# A minibinder for a halobacterial PD(D/E)XK endonuclease domain

The starting design is a 66-residue minibinder with three helices and a loop joining the second to the third. It has no well-defined position on its target, a PD(D/E)XK endonuclease domain-containing protein from Halobacteria. None of these binders has been made or assayed, and every structure and binding effect is a prediction.

Target sequence: MRDLSRHQKERLQSGETATLAEELVAEVYDLDHRPDDAFWYDCVHPNSGAKTEVKSTSVRIGEKYPAHGRFRLRHDQTRSLLAADARGVAWFAFVLYDFDRGEIRIRRAKPSTVSKWVREAGGWNEAGHEEFEEQRKMYLMT

Starting binder: MKIKNAVDLLKTRLFILRAMKKAKKEGKNPALIEMYEEALRKLKNGEDPGFDVKEASKKYEEVVGQ

A model of the two together, with the target as the first chain:
Amino acid sequence: MRDLSRHQKERLQSGETATLAEELVAEVYDLDHRPDDAFWYDCVHPNSGAKTEVKSTSVRIGEKYPAHGRFRLRHDQTRSLLAADARGVAWFAFVLYDFDRGEIRIRRAKPSTVSKWVREAGGWNEAGHEEFEEQRKMYLMT
Amino acid sequence: MKIKNAVDLLKTRLFILRAMKKAKKEGKNPALIEMYEEALRKLKNGEDPGFDVKEASKKYEEVVGQ
Repeated sequence: MRDLSRHQKERLQSGETATLAEELVAEVYDLDHRPDDAFWYDCVHPNSGAKTEVKSTSVRIGEKYPAHGRFRLRHDQTRSLLAADARGVAWFAFVLYDFDRGEIRIRRAKPSTVSKWVREAGGWNEAGHEEFEEQRKMYLMT
Repeated sequence: MKIKNAVDLLKTRLFILRAMKKAKKEGKNPALIEMYEEALRKLKNGEDPGFDVKEASKKYEEVVGQ
């Protein structure tokens, strides 16, 4: 491709933010960034082998409006993380960024806690992306 | 602050963290480490650190080159 459209450039930036958020989590928690290892984690602790799946979204921190901190959670990833946590350690890491305010917040949660959030929100039966079996869009309020 | 998009924000935070870790590992000037810690505090609190990714690199080089 010779020149990229503005839409294509925006799509590339979106993928870059997900990768950068993964690298940021790896740096904060001293993990190895391994995005190609498996579908259900992005980072691995070099000594313990603990797995971390990274979710990131842009937000307007301090706003009461509904789109704050919305993450797309996948049932297949969550099941894998739950199984891993039962035999060791596994985490979700959530990266919330508000570029208008220059703020980044990073929070970790156990897969069991995330599974509980999904159950309380109505379960995995929300119509999802065709590529994935089941999904849940979740708000993580600041 | 001249953070124009999420990529610049994330790159800036990542750069500062990596630079601070390197400085600590190499036993560099404590004032440099304090500068990085203050920049991280500003970003964490939504304050303007006064730079983007390129400026953060320049400021790091200026301090180390002294």

Each candidate is built from and compared with the reference, the best design so far. Residues belong to the binder unless identified as the target's.

## The binder's helices and loops

The first candidate, Val7Asp + Lys44Asn, alters helices 1 and 2. Neither original residue has an assignable partner. Predicted affinity falls relative to the reference. The candidate also lacks a settled position, so contacts cannot explain the decline.

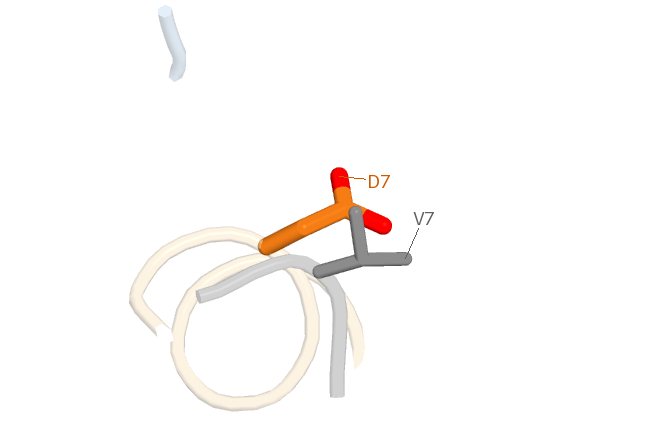
Val7Asp, with the old binder overlaid on the new pose (old side chain gray, new orange); target residues, blue in these close-ups, are too distant to appear. Only one of the repeated predictions is pictured each time, with dashes for its possible hydrogen bonds; the discussion ignores those that don't recur across predictions.

Leu10Phe + Asp52Asn enlarges a helix 1 side chain and removes a loop charge, both at sites without known contacts. If tested, it should come out behind the reference. No reliable interface emerges to suggest why.

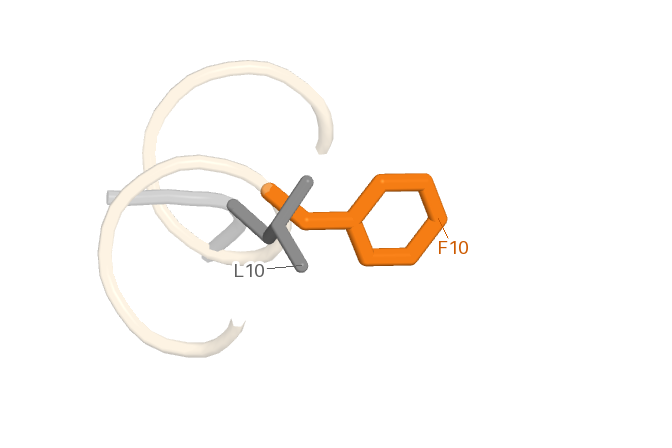
Leu10Phe, with the old binder overlaid on the new pose and no target residue within range.

Asn5His + Leu14Phe + Gly46Ile adds bulk near the N terminus, in helix 1 and in the loop after helix 2, again without established partners. Given these mutations, the binder is expected to bind less well. Its placement remains uncertain and the cause unknown.

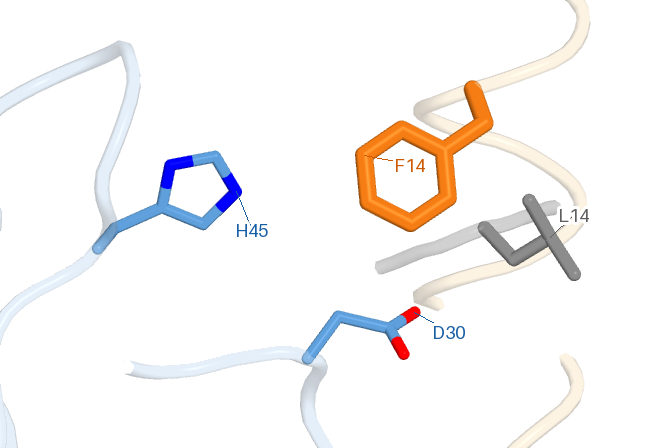
Leu14Phe beside target Asp30 and His45, with the old binder overlaid on the new pose.

Val7Ile + Leu17Val + Glu61Ile puts beta-branched side chains in helices 1 and 3, where no contacts are defined. The modelled complex weakens, and there is still no dependable pose to interpret.

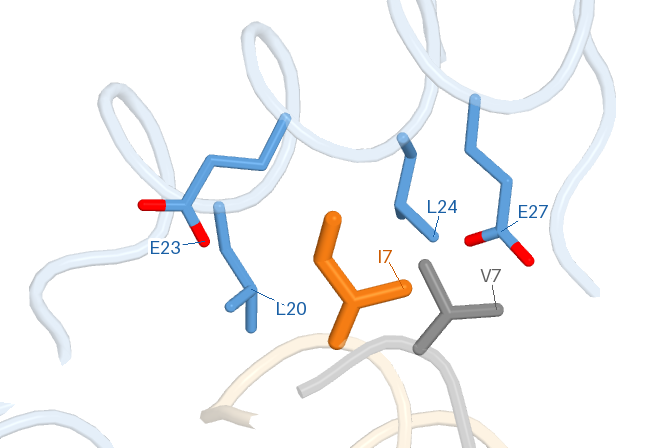
Val7Ile beside target Leu20, Glu23, Leu24 and Glu27, with the old binder overlaid on the new pose.

Leu40Met + Glu47Trp + Gly50Pro changes one helix 2 residue and two in the following loop, none with a known partner. The predicted effect on binding is strongly stabilizing, and this candidate becomes the reference.

A defined interface now appears. Trp47 packs against target Phe94, Leu96, Arg105, Arg107 and Leu140. Met40 meets target Val28, while Pro50 touches target Leu140 and forms a backbone hydrogen bond to target Trp117. The broad indole ring plausibly anchors the binder among hydrophobic groups and arginine stems, and proline may stiffen the loop, although their contributions cannot be separated.

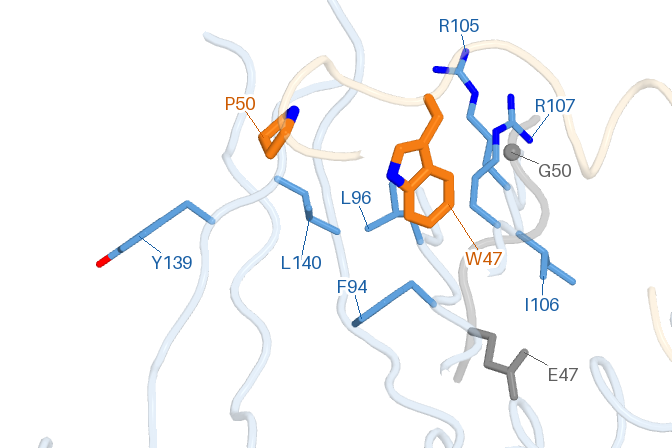
Glu47Trp and Gly50Pro among target Phe94, Leu96, Arg105, Ile106, Arg107, Tyr139 and Leu140, with the old binder overlaid on the new pose.

## Helix 1 and the loop before helix 3

Next comes Lys21Arg + Asp52Asn + Ser57Ala. Lys21, in helix 1, forms salt bridges with target Glu27 and Asp30 and hydrogen bonds to the backbone of the former. Asp52 and Ser57, the latter in helix 3, make no lasting contact. Computed affinity drops sharply, and the defined pose disappears. Arginine keeps the charge but may not reproduce lysine's geometry; the other mutations could also be responsible.

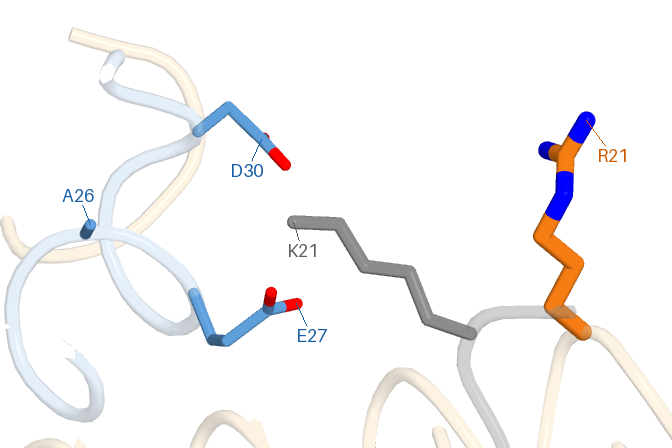
Lys21Arg beside target Ala26, Glu27 and Asp30, with the candidate overlaid on the earlier pose.

Arg13Leu + Asp52Asn replaces a helix 1 arginine lying against target Leu24 and Ile104, along with the unengaged loop aspartate. In a test, it should finish far ahead of the reference, and both mutations are carried forward.

The binder shifts. Leu13 keeps the same partners, and Asn52 grazes target Arg101, Gly102 and Glu103. Leu14 trades target Glu27 for target Leu20, Leu43 reaches target Val28, and Trp47 gains a backbone hydrogen bond to target Arg105. Leucine probably suits its greasy neighbors better than a charged residue does, while asparagine may ease repulsion from target Glu103. Neither mutation is tested alone.

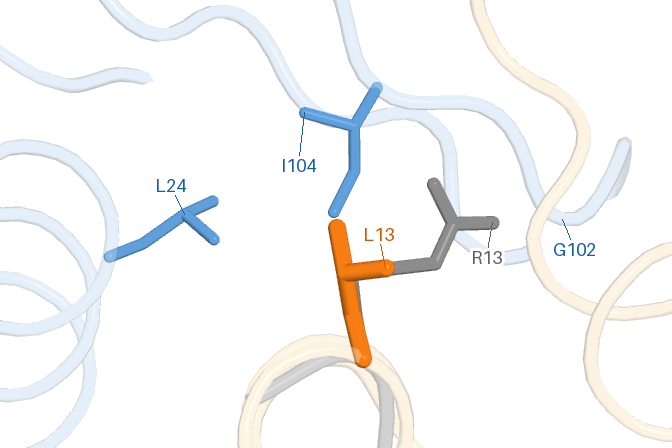
Arg13Leu beside target Leu24, Gly102 and Ile104.

## The target's strands and neighboring helix

Gly46Ala + Trp47Tyr + Val53Asn modifies the loop and helix 3. Gly46 skims target residues 104 to 106, and Trp47 now packs against target Phe71, Phe94, Leu96, Arg105, Ile106, Arg107 and Leu140. Val53 rests on target Ile104 and shares a backbone hydrogen bond with target Gly102. With these mutations, the model expects poorer binding.

Tyr47 only brushes target Arg105, and Asn53 keeps the hydrogen bond but loses the packing. Ala46 and Lys44 gain backbone hydrogen bonds to target Ile106 and Tyr29, respectively, but these apparently cannot repay the lost nonpolar contact.

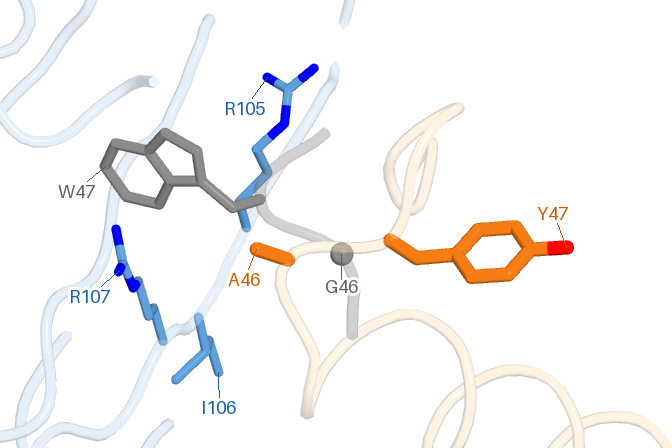
Trp47Tyr and Gly46Ala beside target Arg105, Ile106 and Arg107, with the old binder overlaid on the new pose.

In Ala6Met + Lys11Arg + Phe51Ile, the helix 1 alanine initially touches target Tyr97, and the lysine pairs with target Glu16 while lying on target Leu20. Phe51, in the loop, hydrogen bonds backbone to backbone with target Ile104. The complex is predicted to hold about as well as before, so the reference stands.

Met6 additionally reaches target Ser58 and Phe99, Arg11 preserves both of lysine's interactions, and Ile51 keeps the hydrogen bond while adding packing. Leu14 loses target Leu20. The tolerance probably reflects the conserved charge and backbone pairing.

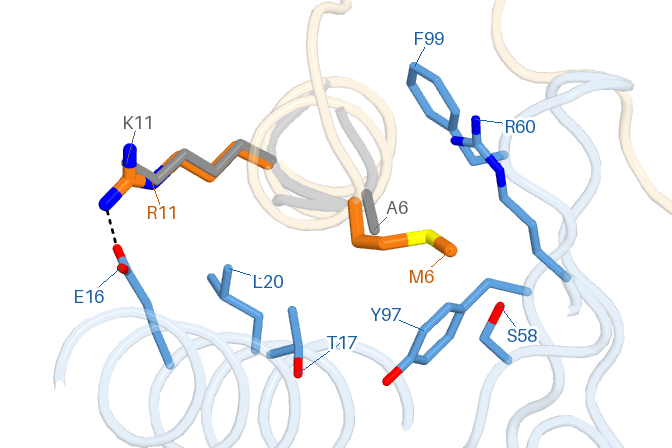
Ala6Met and Lys11Arg near target Glu16, Thr17, Leu20, Ser58, Arg60, Tyr97 and Phe99.

Leu13Trp + Trp47Gln + Val53Gln alters the leucine on target Leu24 and Ile104, the tryptophan on the target's strands, and the valine beside target Gly102 and Ile104. The computed verdict is severe destabilization.

Trp13 hydrogen bonds to the backbone of target Gly102 but leaves target Leu24. Both glutamines make only glancing contact, and Pro50 comes away from target Glu103 and Arg105. Lost hydrophobic packing likely outweighs gains such as a salt bridge from Asp48 to target Arg105.

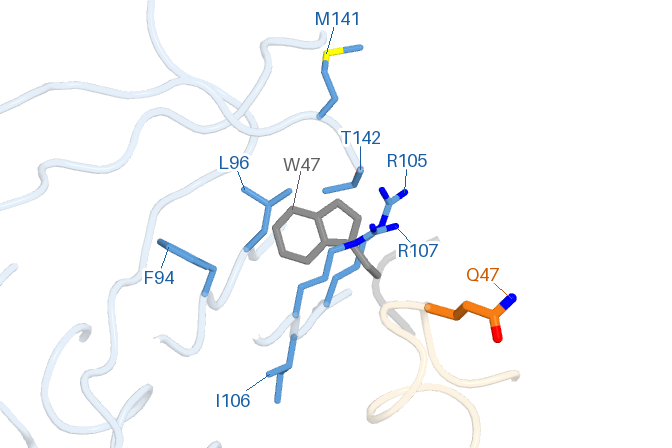
Trp47Gln near target Phe94, Leu96, Arg105, Ile106, Arg107, Met141 and Thr142.

Lys11Asn + Met40Trp + Val53Leu removes the charge paired with target Glu16, enlarges the residue on target Val28, and lengthens the one beside target Gly102 and Ile104. Predicted affinity falls steeply.

The pose moves. Asn11 touches target Leu20 but forms no salt bridge, and Leu53 has no persistent partner. Trp40 reaches target Leu24 as well as Val28, yet Leu43 and Lys44 lose the latter, suggesting that the ring crowds out its neighbors. Leucine's lost contacts hint that position 53 needs more than hydrophobicity.

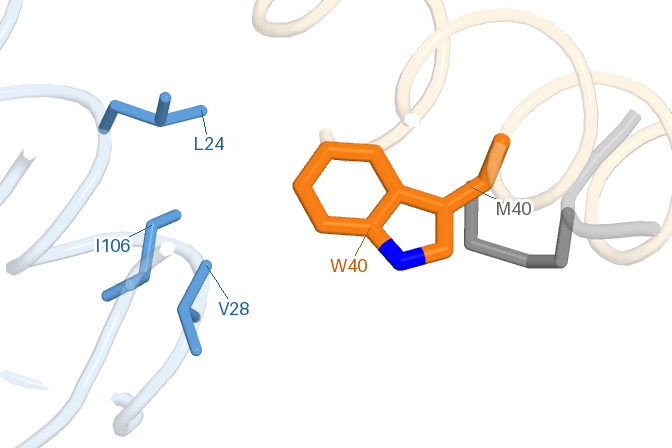
Met40Trp beside target Leu24, Val28 and Ile106, with the old binder overlaid on the new pose.

## Hydrophobic contacts of helices 1 and 2

Asn5Ser + Leu9Phe + Asp48Glu changes two loop residues that lightly touch target Phe99 and Thr142, respectively, and a helix 1 leucine packed against target Phe99, Gly102 and Ile104. If assayed, it should be roughly level with the reference, which is retained.

Ser5 remains peripheral, Phe9 adds target Tyr97 and Glu103, and Glu48 forms a salt bridge with target Arg105. There seems to be room for these groups, but the contacts do not explain why they bring no benefit.

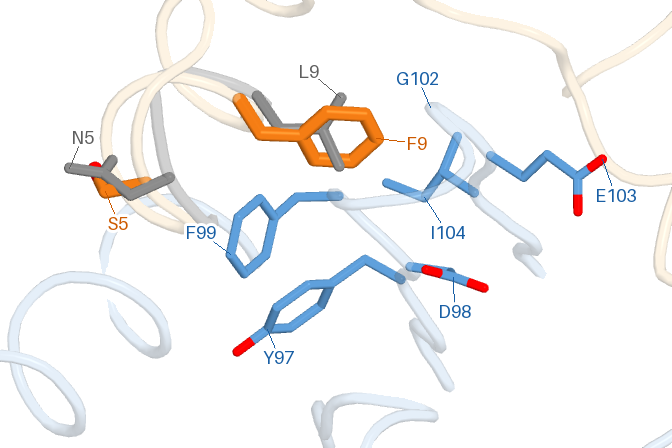
Leu9Phe and Asn5Ser beside target Tyr97, Asp98, Phe99, Gly102, Glu103 and Ile104.

Leu10Val + Leu14Glu changes successive turns of helix 1. Leu10 sits against target Thr17, Leu20 and Ile104, and Leu14 against target Leu20, Glu23 and Leu24. A binder carrying both mutations is expected to bind much worse.

The binder moves, leaving Val10 on target Leu20, Tyr97 and Phe99, and Glu14 on target Leu20 alone. Lys11 loses its salt bridge. Valine may be too short for the original site, while glutamate brings negative charge toward a helix that is already acidic.

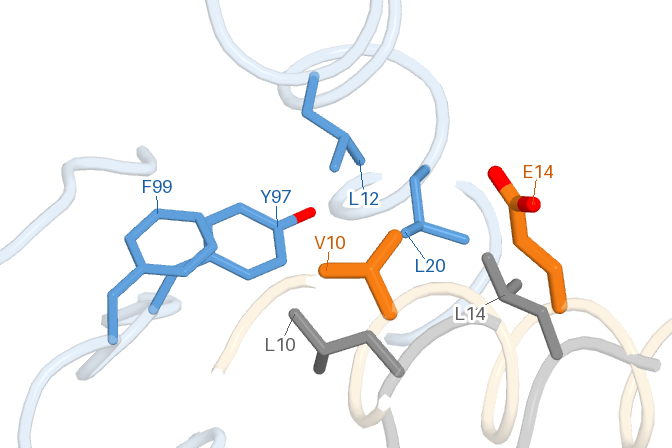
Leu10Val and Leu14Glu near target Leu12, Leu20, Tyr97 and Phe99, with the old binder overlaid on the new pose.

Met40Trp + Leu43Ile + Asn52Trp replaces two helix 2 residues packed on target Val28 and the asparagine skirting target residues 101 to 103. The predicted complex becomes weaker.

Ile43 keeps its contact, and Trp52 packs against and hydrogen bonds to target Glu103. Trp40, however, scarcely reaches target Val28, and Lys44 loses it. Both candidates containing Trp40 disturb this cluster, suggesting a poor fit for the rigid ring, though neither isolates it.

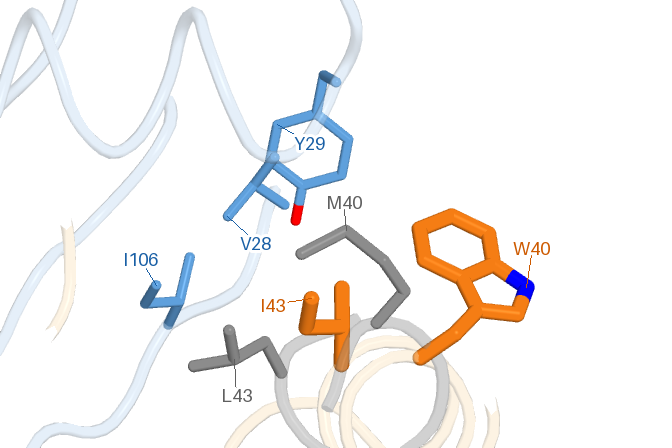
Leu43Ile and Met40Trp beside target Val28, Tyr29 and Ile106.

Leu10Met + Leu14Gln + Arg18Lys alters both leucines flanking target Leu20, plus a helix 1 arginine that forms salt bridges with target Glu23 and Glu27. The combination is computed to be strongly destabilizing, and no reliable pose remains. Since lysine preserves the charge, a likely cause is disrupted leucine packing, particularly from the polar Gln14.

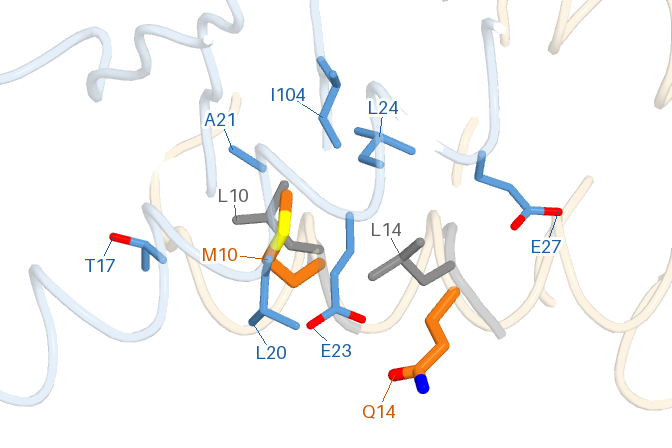
Leu10Met and Leu14Gln near target Thr17, Leu20, Ala21, Glu23, Leu24, Glu27 and Ile104, with the candidate overlaid on the earlier pose.

## Contacts around target Glu103 and Arg105

Trp47Glu + Pro50Gly + Asn52Asp restores three starting residues in the loop. It removes the tryptophan on the target's strands, the proline against target Glu103 and Arg105, and the lightly engaged asparagine. Modelled affinity declines greatly.

Glu47 merely grazes target Ile104 and Arg105, while Gly50 and Asp52 have no stable partners. Phe51 and Val53 both lose their backbone hydrogen bonds. A more flexible, more acidic loop without its aromatic anchor probably cannot stay aligned with the target's strand.

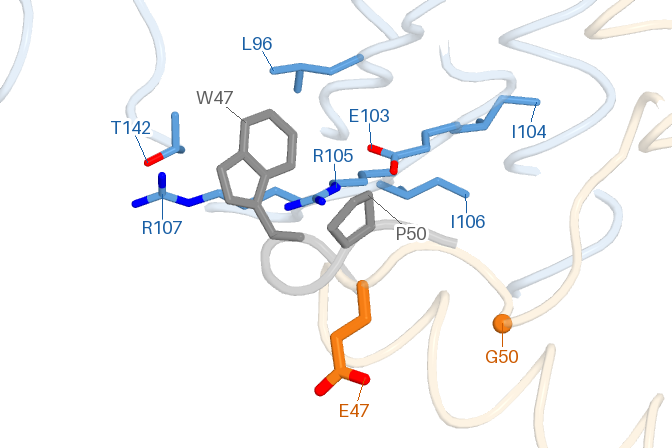
Trp47Glu and Pro50Gly near target Leu96, Glu103, Ile104, Arg105, Ile106, Arg107 and Thr142.

Ile3Phe + Arg18Leu + Pro50Ile changes an N-terminal residue that brushes target Phe99, the arginine paired with target Glu23 and Glu27, and the proline on target Glu103 and Arg105. A test should place it about even with the reference, which stays unchanged.

Phe3 packs on target Gly102, Ile50 keeps proline's partners, and Leu18 has only faint contact with target Glu27. The Arg18 salt bridges and the proline ring therefore appear dispensable here, although the new packing may mask a cost.

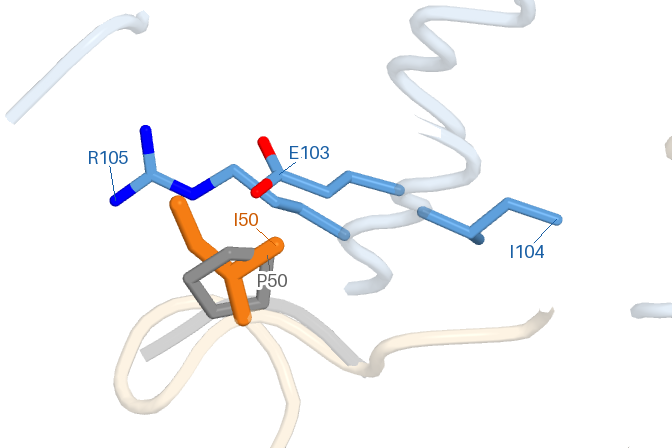
Pro50Ile beside target Glu103, Ile104 and Arg105.

## The assembled interface

The best design overall carries Arg13Leu + Leu40Met + Glu47Trp + Gly50Pro + Asp52Asn. It has a confidently modelled interface and is predicted to bind far better than the starting design.

Final binder: MKIKNAVDLLKTLLFILRAMKKAKKEGKNPALIEMYEEAMRKLKNGWDPPFNVKEASKKYEEVVGQ

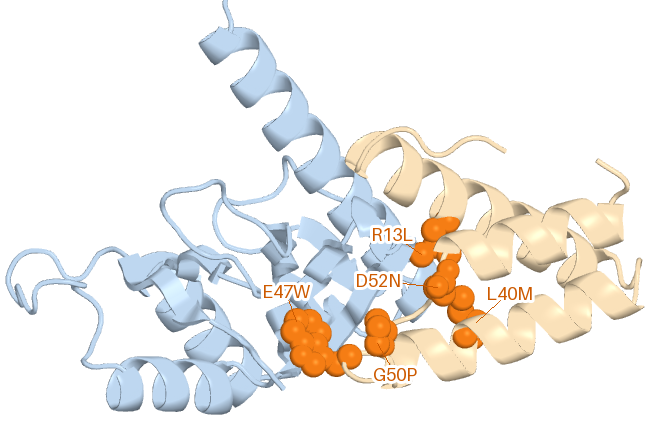
The final complex, with the target pale blue, the binder pale orange and side chains that differ from the start as orange spheres.

The predictions favor a binder that covers both the target's helix around Leu20, Leu24 and Val28 and its neighboring strands. They favor tryptophan at position 47, spread across target Phe71, Phe94, Leu96 and Leu140 and the adjoining arginines. Leucines at 10, 13 and 14 suit the patch formed by target Leu20, Leu24 and Ile104, while Met40, Leu43 and Lys44 surround target Val28.

Backbone hydrogen bonds from positions 51 and 53 to target Ile104 and Gly102 appear to align the loop. Position 51 accepts phenylalanine or isoleucine, and position 50 proline or isoleucine, whereas no candidate replacing Val53 matches the reference. The models also favor a positive charge at 11 for target Glu16 and lysine at 21 for target Glu27 and Asp30. Positions 6, 9 and 18 seem more permissive.

The predictions argue against smaller or polar replacements at 47, polar groups at 14, tryptophan at 40 and a more flexible, more acidic loop. Because every candidate combines mutations, these preferences remain inferences. Throughout, preserving the hydrophobic core of the interface and its backbone pairing appears to count for more than adding contacts at its edge.